Researcher: The target is the dinitrogenase iron-molybdenum cofactor protein from Methanomicrobiales.

Target sequence: MMVCVTSKGPGPDDLAEERFGRSPYFLFRDTEGGEWSSVANEFADAAGGVGPRAAQVLIDRGARVLITGNVGGNALAVIQAAGIEIYMYRESGTAGDAFQKFTAGQLKKFA

Starting nanobody sequence: DVQLVESGGGLVQAGGSLRLSCAASGFTFGDYLMYWGRQAPGKGREWVSGINEGGSATAYASSVKGRFTISRDNAKNTLYLQMNNLKPEDTALYYCAKRSPKRVGRDYWGQGTQVTVSS

This is the structural model for those sequences.
Amino acid sequence: MMVCVTSKGPGPDDLAEERFGRSPYFLFRDTEGGEWSSVANEFADAAGGVGPRAAQVLIDRGARVLITGNVGGNALAVIQAAGIEIYMYRESGTAGDAFQKFTAGQLKKFA
Amino acid sequence: DVQLVESGGGLVQAGGSLRLSCAASGFTFGDYLMYWGRQAPGKGREWVSGINEGGSATAYASSVKGRFTISRDNAKNTLYLQMNNLKPEDTALYYCAKRSPKRVGRDYWGQGTQVTVSS
């Protein structure tokens, strides 16, 4: 399944980002294997509407899981309507560390 | 028995509109997230649009956003998809689906209704 991790940088060795809508990057990796890919968040600094726009990036990339620290109410509604599950990562670590914890079953589901 | 019965498909010219319906039975319709998917010949299934239990939140694939509108009538146990400005690439078997509440579960989907858009 395709997993998205919010990240401060474009690679899995960059630090995970707790913010969803204003995350600098969205990183994608399939749990079945393959390479990491990344999308820079063009709207991270926008005045508003960042959450729903970020949710659309996840939808367009076929994500079934989001790993992040926090999700605002407007973004949450869209993510849930898309059937995307949310797992919490609020620790110091890389995006790769967050992904590894998810695959190990070590992250708590937000909702 | 859970049943999802799609209707409203057909042949339409590019730029035209269709309204799909999905009649649901065998479960408490208003308790479930529902979605539309489609499958073009020789391609995998594509998620198209989803709607939460109460109908207050919707989501769309970018390929259909602004042209398609998902809705539900929980009193009539019916899911809808209004499709406007149809394009040949929208040609597919359209099916409605009930989202599994389990973390990794199987969705239930209907047999589908064919939509064919001619150029």

Modeller: All structures and outcomes here are computed predictions, not laboratory measurements.

Researcher: Numbering sequentially along each chain, the first design puts aspartate in place of both Asn52 and Thr58 in the binder's CDR2. Both graze target Ala81, and Thr58 also brushes target Val78. What happens?

Modeller: It underperforms the starting sequence in silico and has no reliable pose. Negative charges may be poorly accommodated beside this nonpolar patch, though neither edit can be singled out.

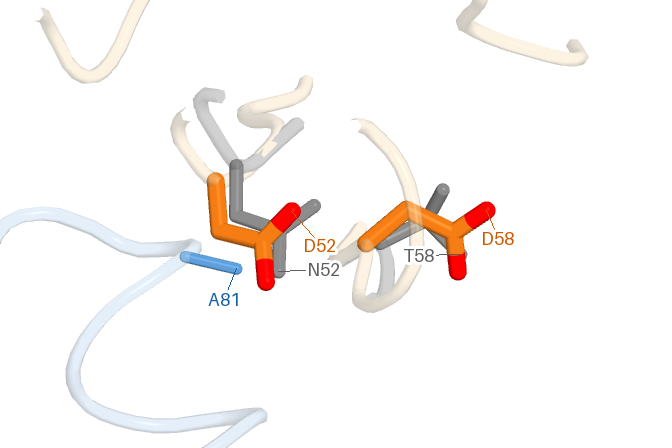
Aspartate in place of binder Asn52 and Thr58 near target Ala81, with old side chains gray, new ones orange and target residues blue. The close-ups each come from a single predicted structure, whose polar contacts are dashed; a bond that most other predictions lack is treated as absent in the text.

Researcher: What about leucine in place of Ala59, which rests against target Ala81 and Ala82?

Modeller: That is predicted to be strongly deleterious, and the binder's placement becomes uncertain. Alanine probably fits the target helix too closely to leave room for leucine.

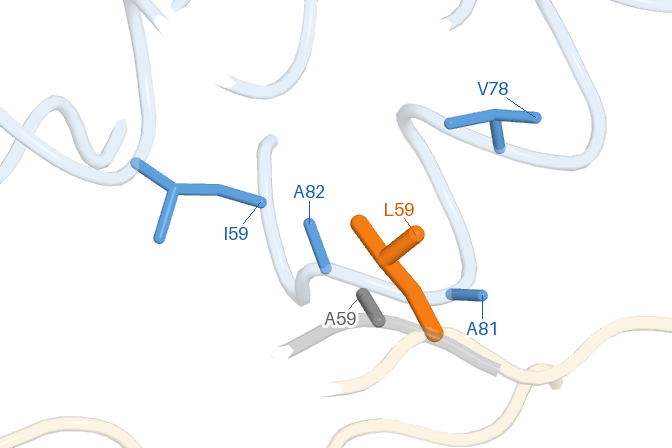
Leucine in place of binder Ala59, with target Ile59, Val78, Ala81 and Ala82.

Researcher: Next come histidine in place of Gly50, which skims target Ala81, and isoleucine in place of Ala57, which sits against target Ala77.

Modeller: The design comes out far behind in the prediction, without a dependable pose. Both edits add bulk, and either could hold CDR2 away from the helix.

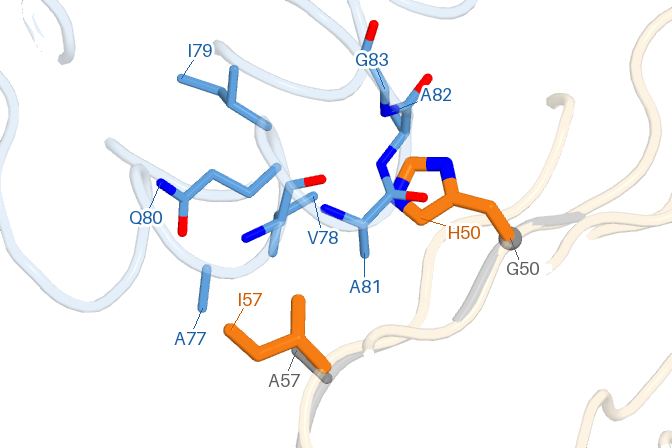
Histidine in place of binder Gly50 and isoleucine in place of Ala57, overlaid on the parent pose beside target Ala77 through Gly83.

Researcher: In CDR1, Leu33 leans on target Ala81. How does phenylalanine in its place fare?

Modeller: It underperforms badly in silico, so the starting design remains the parent sequence. No clear docking emerges; a rigid ring may not fit where leucine does.

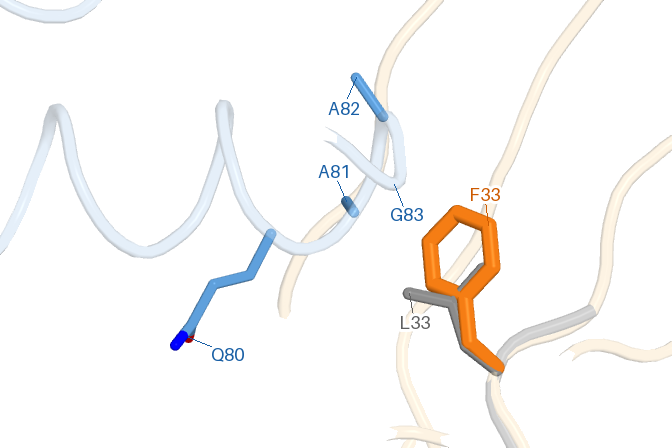
Phenylalanine in place of binder Leu33, overlaid on the parent pose beside target Gln80 through Gly83.

Researcher: Consider alanine in place of Thr58, which grazes target Val78 and Ala81, with glutamate in place of CDR3's Arg103, which lies against target Phe102.

Modeller: The pair is predicted to be neutral and is not kept. Ala58 still brushes target Ala81, while Glu103 has no lasting contact. Binder Arg99 gains a hydrogen bond to the backbone of target Gly83, and binder Val104 meets target Met1, perhaps offsetting the loss.

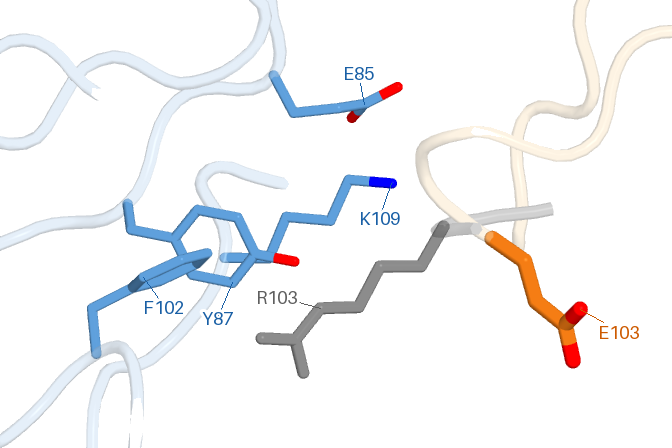
Glutamate in place of binder Arg103, with target Glu85, Tyr87, Phe102 and Lys109.

Researcher: What of aspartate in place of Ser56 and tryptophan in place of Val104? Neither old residue consistently touches the target in the parent sequence.

Modeller: This design outperforms in silico and becomes the parent sequence. Asp56 makes no steady contact, but Trp104 settles against target loop residues Met1 and Thr31. Its broad ring plausibly covers surface that valine cannot, although this design does not separate the two edits.

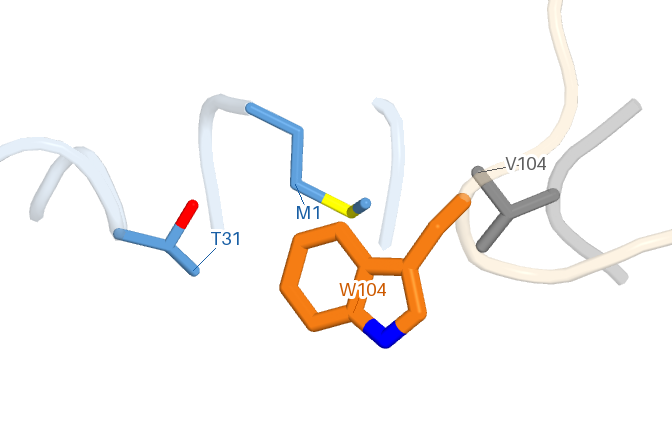
Tryptophan in place of binder Val104, with target Met1 and Thr31.

Researcher: And isoleucine in place of Thr58, which now only brushes target Ala81?

Modeller: It is predicted to be very harmful. Isoleucine makes the same glancing contact, so the contacts do not explain the result.

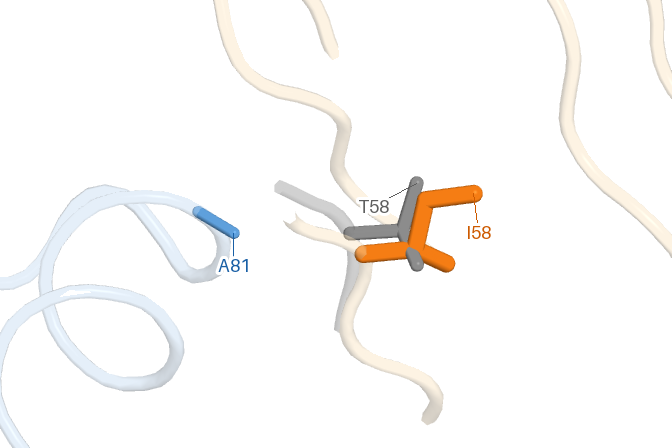
Isoleucine in place of binder Thr58, with target Ala81.

Researcher: How about tyrosine in place of Asn52, which just reaches target Ala81?

Modeller: That comes out far behind in the prediction. Tyrosine does pack against target Gln80, so added contact is not enough. Its stiff ring might sit awkwardly, but the cause is unclear.

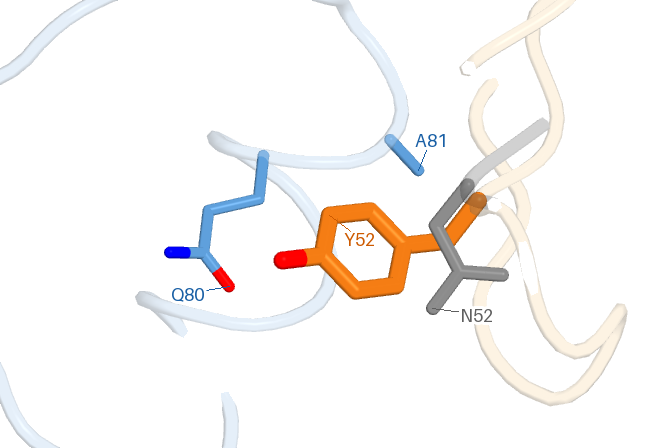
Tyrosine in place of binder Asn52, with target Gln80 and Ala81.

Researcher: Take tryptophan in place of Arg99 and asparagine in place of Arg103. Arg99 lies against target Arg64, despite their like charges, and hydrogen-bonds to the backbone of target Ala82. Arg103 rests on target Phe102 and hydrogen-bonds to its backbone.

Modeller: Together they are predicted to be highly deleterious, leaving the pose unresolved. Losing the arginines' reach and hydrogen bonds may outweigh any relief from charge repulsion.

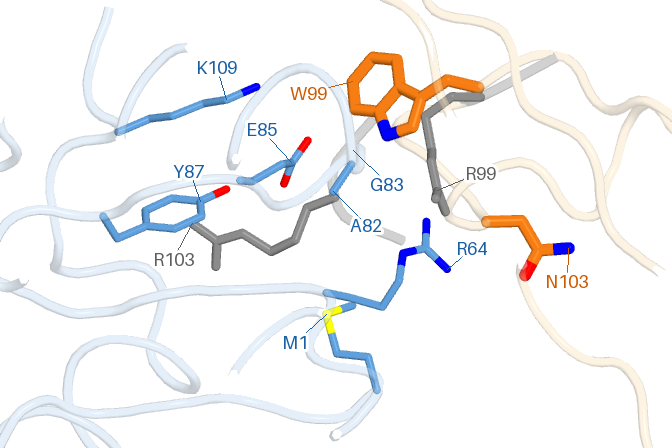
Tryptophan in place of binder Arg99 and asparagine in place of Arg103, overlaid on the parent pose near target Met1, Arg64, Ala82 and Glu85.

Researcher: Now isoleucine in place of Leu33, which contacts target Ala81 and Gly83, and glutamate in place of Asp107, which forms a salt bridge with target Arg64.

Modeller: The design underperforms by a wide margin in silico and cannot be placed with confidence. Both edits preserve chemical character, which suggests that shape matters, through either earlier branching at 33 or extra length at 107.

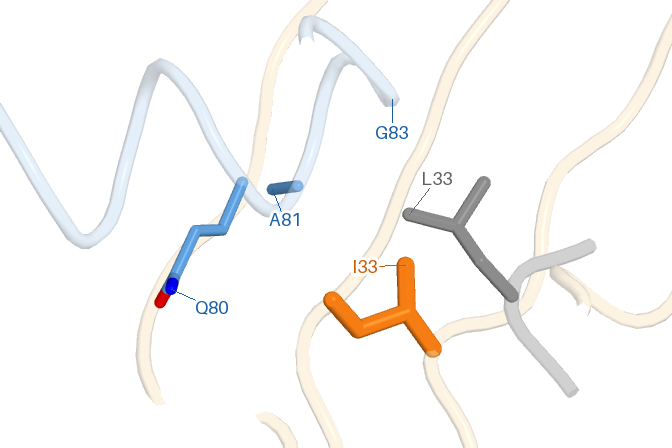
Isoleucine in place of binder Leu33, with target Gln80, Ala81 and Gly83.

Researcher: What about glutamate in place of Arg103, with its packing and backbone hydrogen bond at target Phe102, plus isoleucine in place of Trp104, which covers target Met1 and Thr31?

Modeller: It comes out behind in the prediction. Neither new residue holds a contact, although binder Arg99 gains packing and a backbone hydrogen bond at target Gly83. Since Glu103 is tolerated in an earlier pairing, losing tryptophan seems the likelier cause.

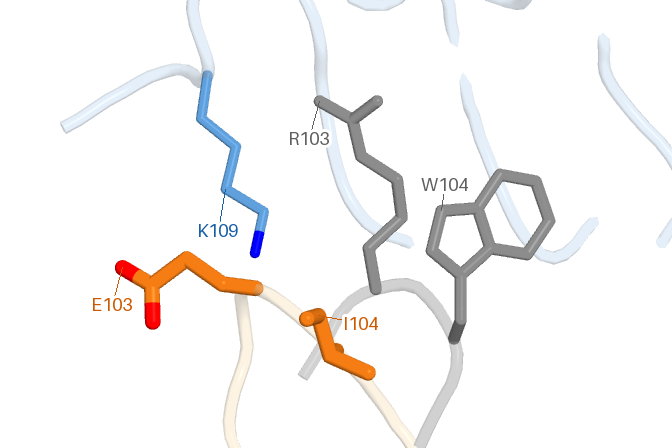
Glutamate in place of binder Arg103 and isoleucine in place of Trp104, with the parent overlaid on the new pose near target Lys109.

Researcher: Next, asparagine in place of Pro101, which skims target Glu85 and Lys109, and isoleucine in place of Arg103, the partner of target Phe102.

Modeller: These are predicted to be beneficial, and both enter the parent sequence. Asn101 grazes target Glu85, while Ile103 nestles among target Met1, Arg64, Val65 and Glu85. Binder Trp104 now reaches target Phe102, though binder Asp107 loses its salt bridge. Nonpolar packing at 103 probably compensates, but Asn101 may contribute too.

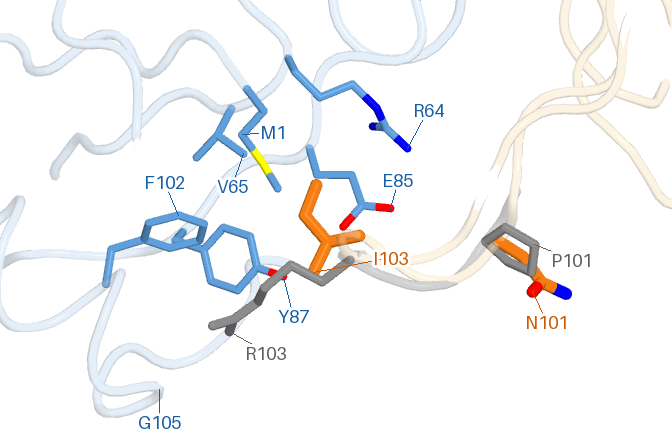
Isoleucine in place of binder Arg103 and asparagine in place of Pro101, near target Met1, Arg64, Val65, Glu85 and Phe102.

Researcher: Suppose serine goes in place of Thr58, lightly touching target Ala81, and leucine in place of Ile103, among target Met1, Arg64, Val65 and Glu85?

Modeller: The pair is predicted to be harmless but no improvement, so the parent sequence stays. Ser58 keeps the light touch. Leu103 meets target Met1, Val65, Glu85, Tyr87 and Phe102, suggesting that this patch accepts either aliphatic shape.

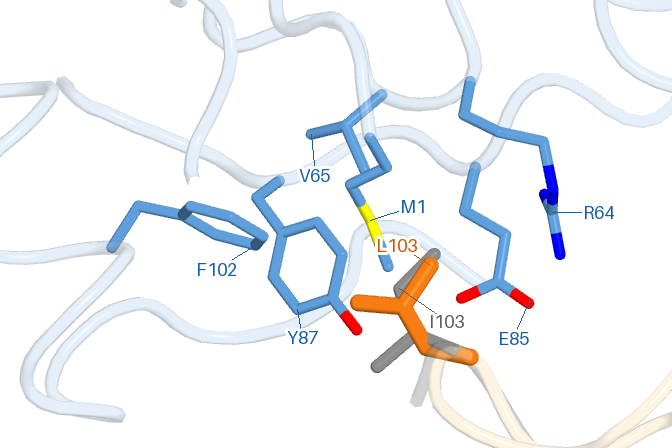
Leucine in place of binder Ile103, with target Met1, Arg64, Val65, Glu85, Tyr87 and Phe102.

Researcher: And proline in place of Ile103 in that same patch, with glycine in place of Arg99, which still meets target Arg64 and the backbone of target Ala82?

Modeller: That design falls far behind in the prediction, with no trustworthy pose. Glycine removes a side chain and proline constrains the backbone, so either could reshape CDR3.

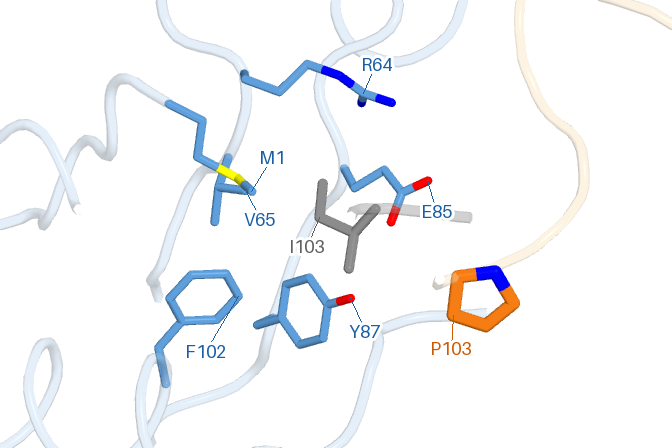
Proline in place of binder Ile103, overlaid on the parent pose near target Met1, Arg64, Val65 and Glu85.

Researcher: What happens with methionine in place of Ser100 and phenylalanine in place of Lys102? Both old residues only brush target Arg64.

Modeller: The edits are predicted to be harmful. Neither new side chain finds a steady partner on the target, so they may just add exposed greasy surface to the loop.

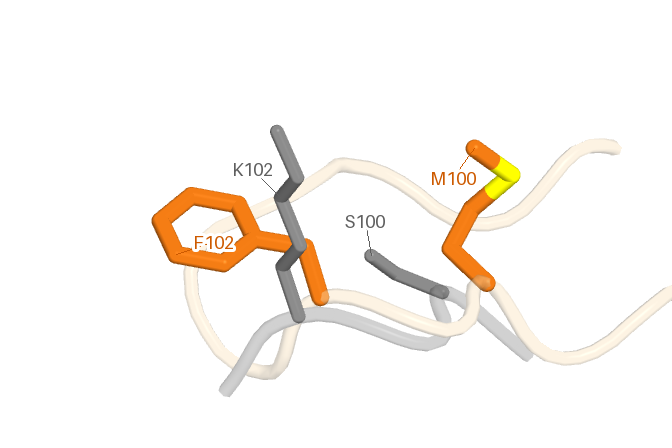
Methionine in place of binder Ser100 and phenylalanine in place of Lys102, with no target residue near enough to draw.

Researcher: How does arginine fare in place of Asn52, which still grazes target Ala81?

Modeller: It comes out ahead in the prediction and joins the parent sequence. Arg52 lies along target Ala77, Gln80 and Ala81 and hydrogen-bonds to Gln80. A flexible chain with a polar tip may follow the helix better than tyrosine's ring or a short aspartate.

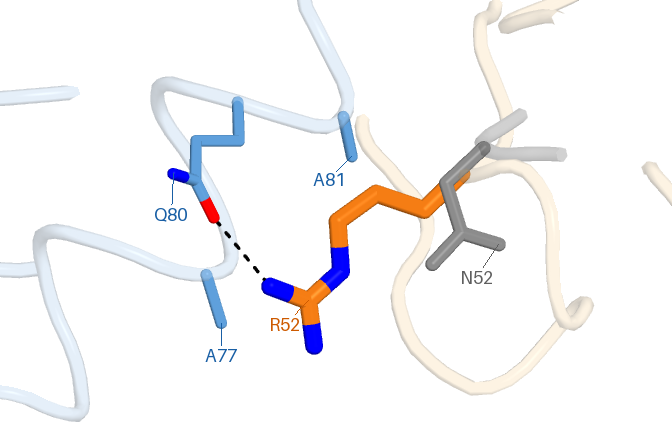
Arginine in place of binder Asn52, with target Ala77, Gln80 and Ala81.

Researcher: What about valine back in place of Trp104, which now spans target Met1, Thr31 and Phe102?

Modeller: The reversion underperforms in silico. Valine keeps no stable contact, and binder Ile103 loses its packing against target Arg64. This isolates a predicted benefit of tryptophan, which may also steady its neighbour.

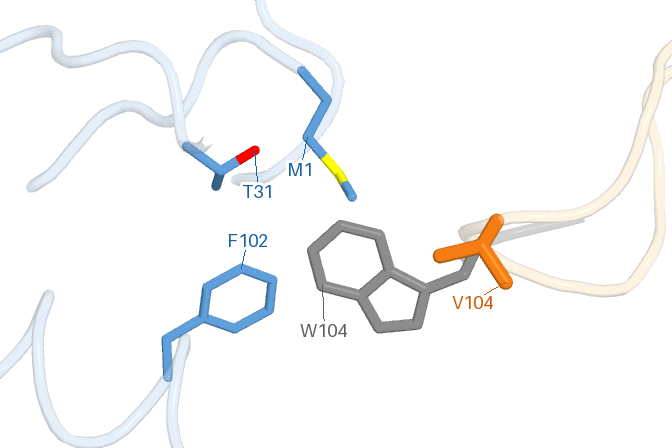
Valine in place of binder Trp104, with target Met1, Thr31 and Phe102.

Researcher: And alanine in place of Gly50, which skims target Ala81?

Modeller: It is predicted to be severely deleterious. Ala50 presses on target Ala82 and binder Arg99 gains a hydrogen bond to the backbone of target Gly83, but binder Arg52 loses target Ala77 and Gln80, including its hydrogen bond. Even a methyl group seems enough to shift CDR2 on the helix.

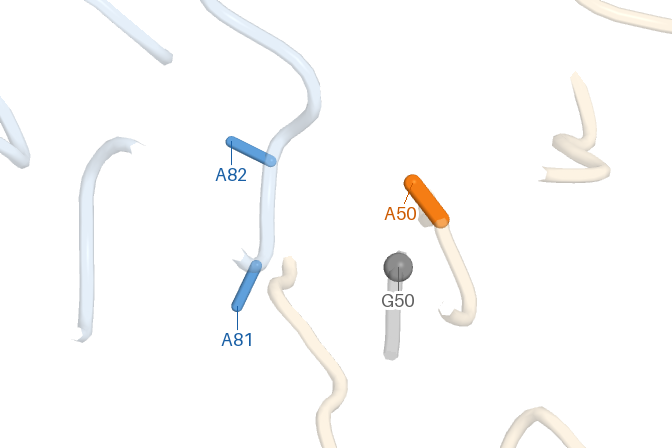
Alanine in place of binder Gly50, with target Ala81 and Ala82.

Researcher: Which design is best overall?

Modeller: The one with arginine in place of Asn52, aspartate in place of Ser56, asparagine in place of Pro101, isoleucine in place of Arg103 and tryptophan in place of Val104. It far outperforms the start in silico, with a confidently predicted interface.

Final sequence: DVQLVESGGGLVQAGGSLRLSCAASGFTFGDYLMYWGRQAPGKGREWVSGIREGGDATAYASSVKGRFTISRDNAKNTLYLQMNNLKPEDTALYYCAKRSNKIWGRDYWGQGTQVTVSS

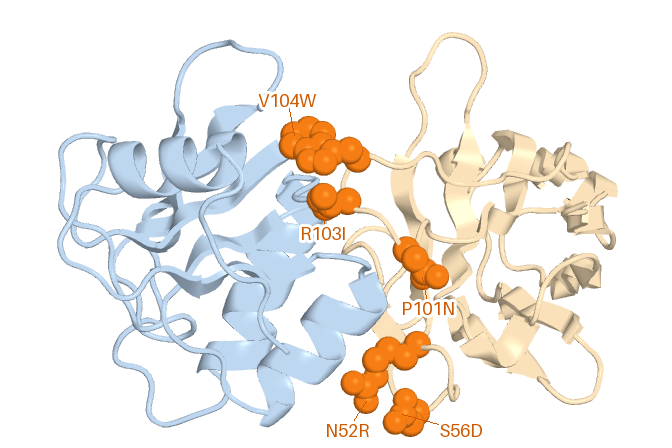
The whole final complex, with the target pale blue, the binder pale orange and side chains that differ from the start as orange spheres.

Researcher: What does this target want from a binder?

Modeller: The predictions favor a close fit around target Ala77 to Ala82, with small binder residues at 50, 57 and 59, leucine at 33, and arginine at 52 reaching target Gln80. The unedited framework also takes part: Trp47 rests on target Ile59 and Ala82, while Tyr60's backbone, Ser62 and Lys65 hydrogen-bond to target Gln56, and Ser62 also to target Asp60.

In CDR3, they favor isoleucine or leucine at 103 against target Met1, Val65 and Glu85, and tryptophan at 104 across target Met1, Thr31 and Phe102. Binder Arg99 appears worth keeping despite the nearby like charge, though it is only ever replaced in paired edits.

They disfavor extra bulk at binder positions 50 and 59, phenylalanine at 33, tyrosine at 52 and isoleucine at 58. Paired edits also caution against aspartates at 52 and 58 together, and against large nonpolar residues at 100 and 102, where they find nothing on the target to pack against.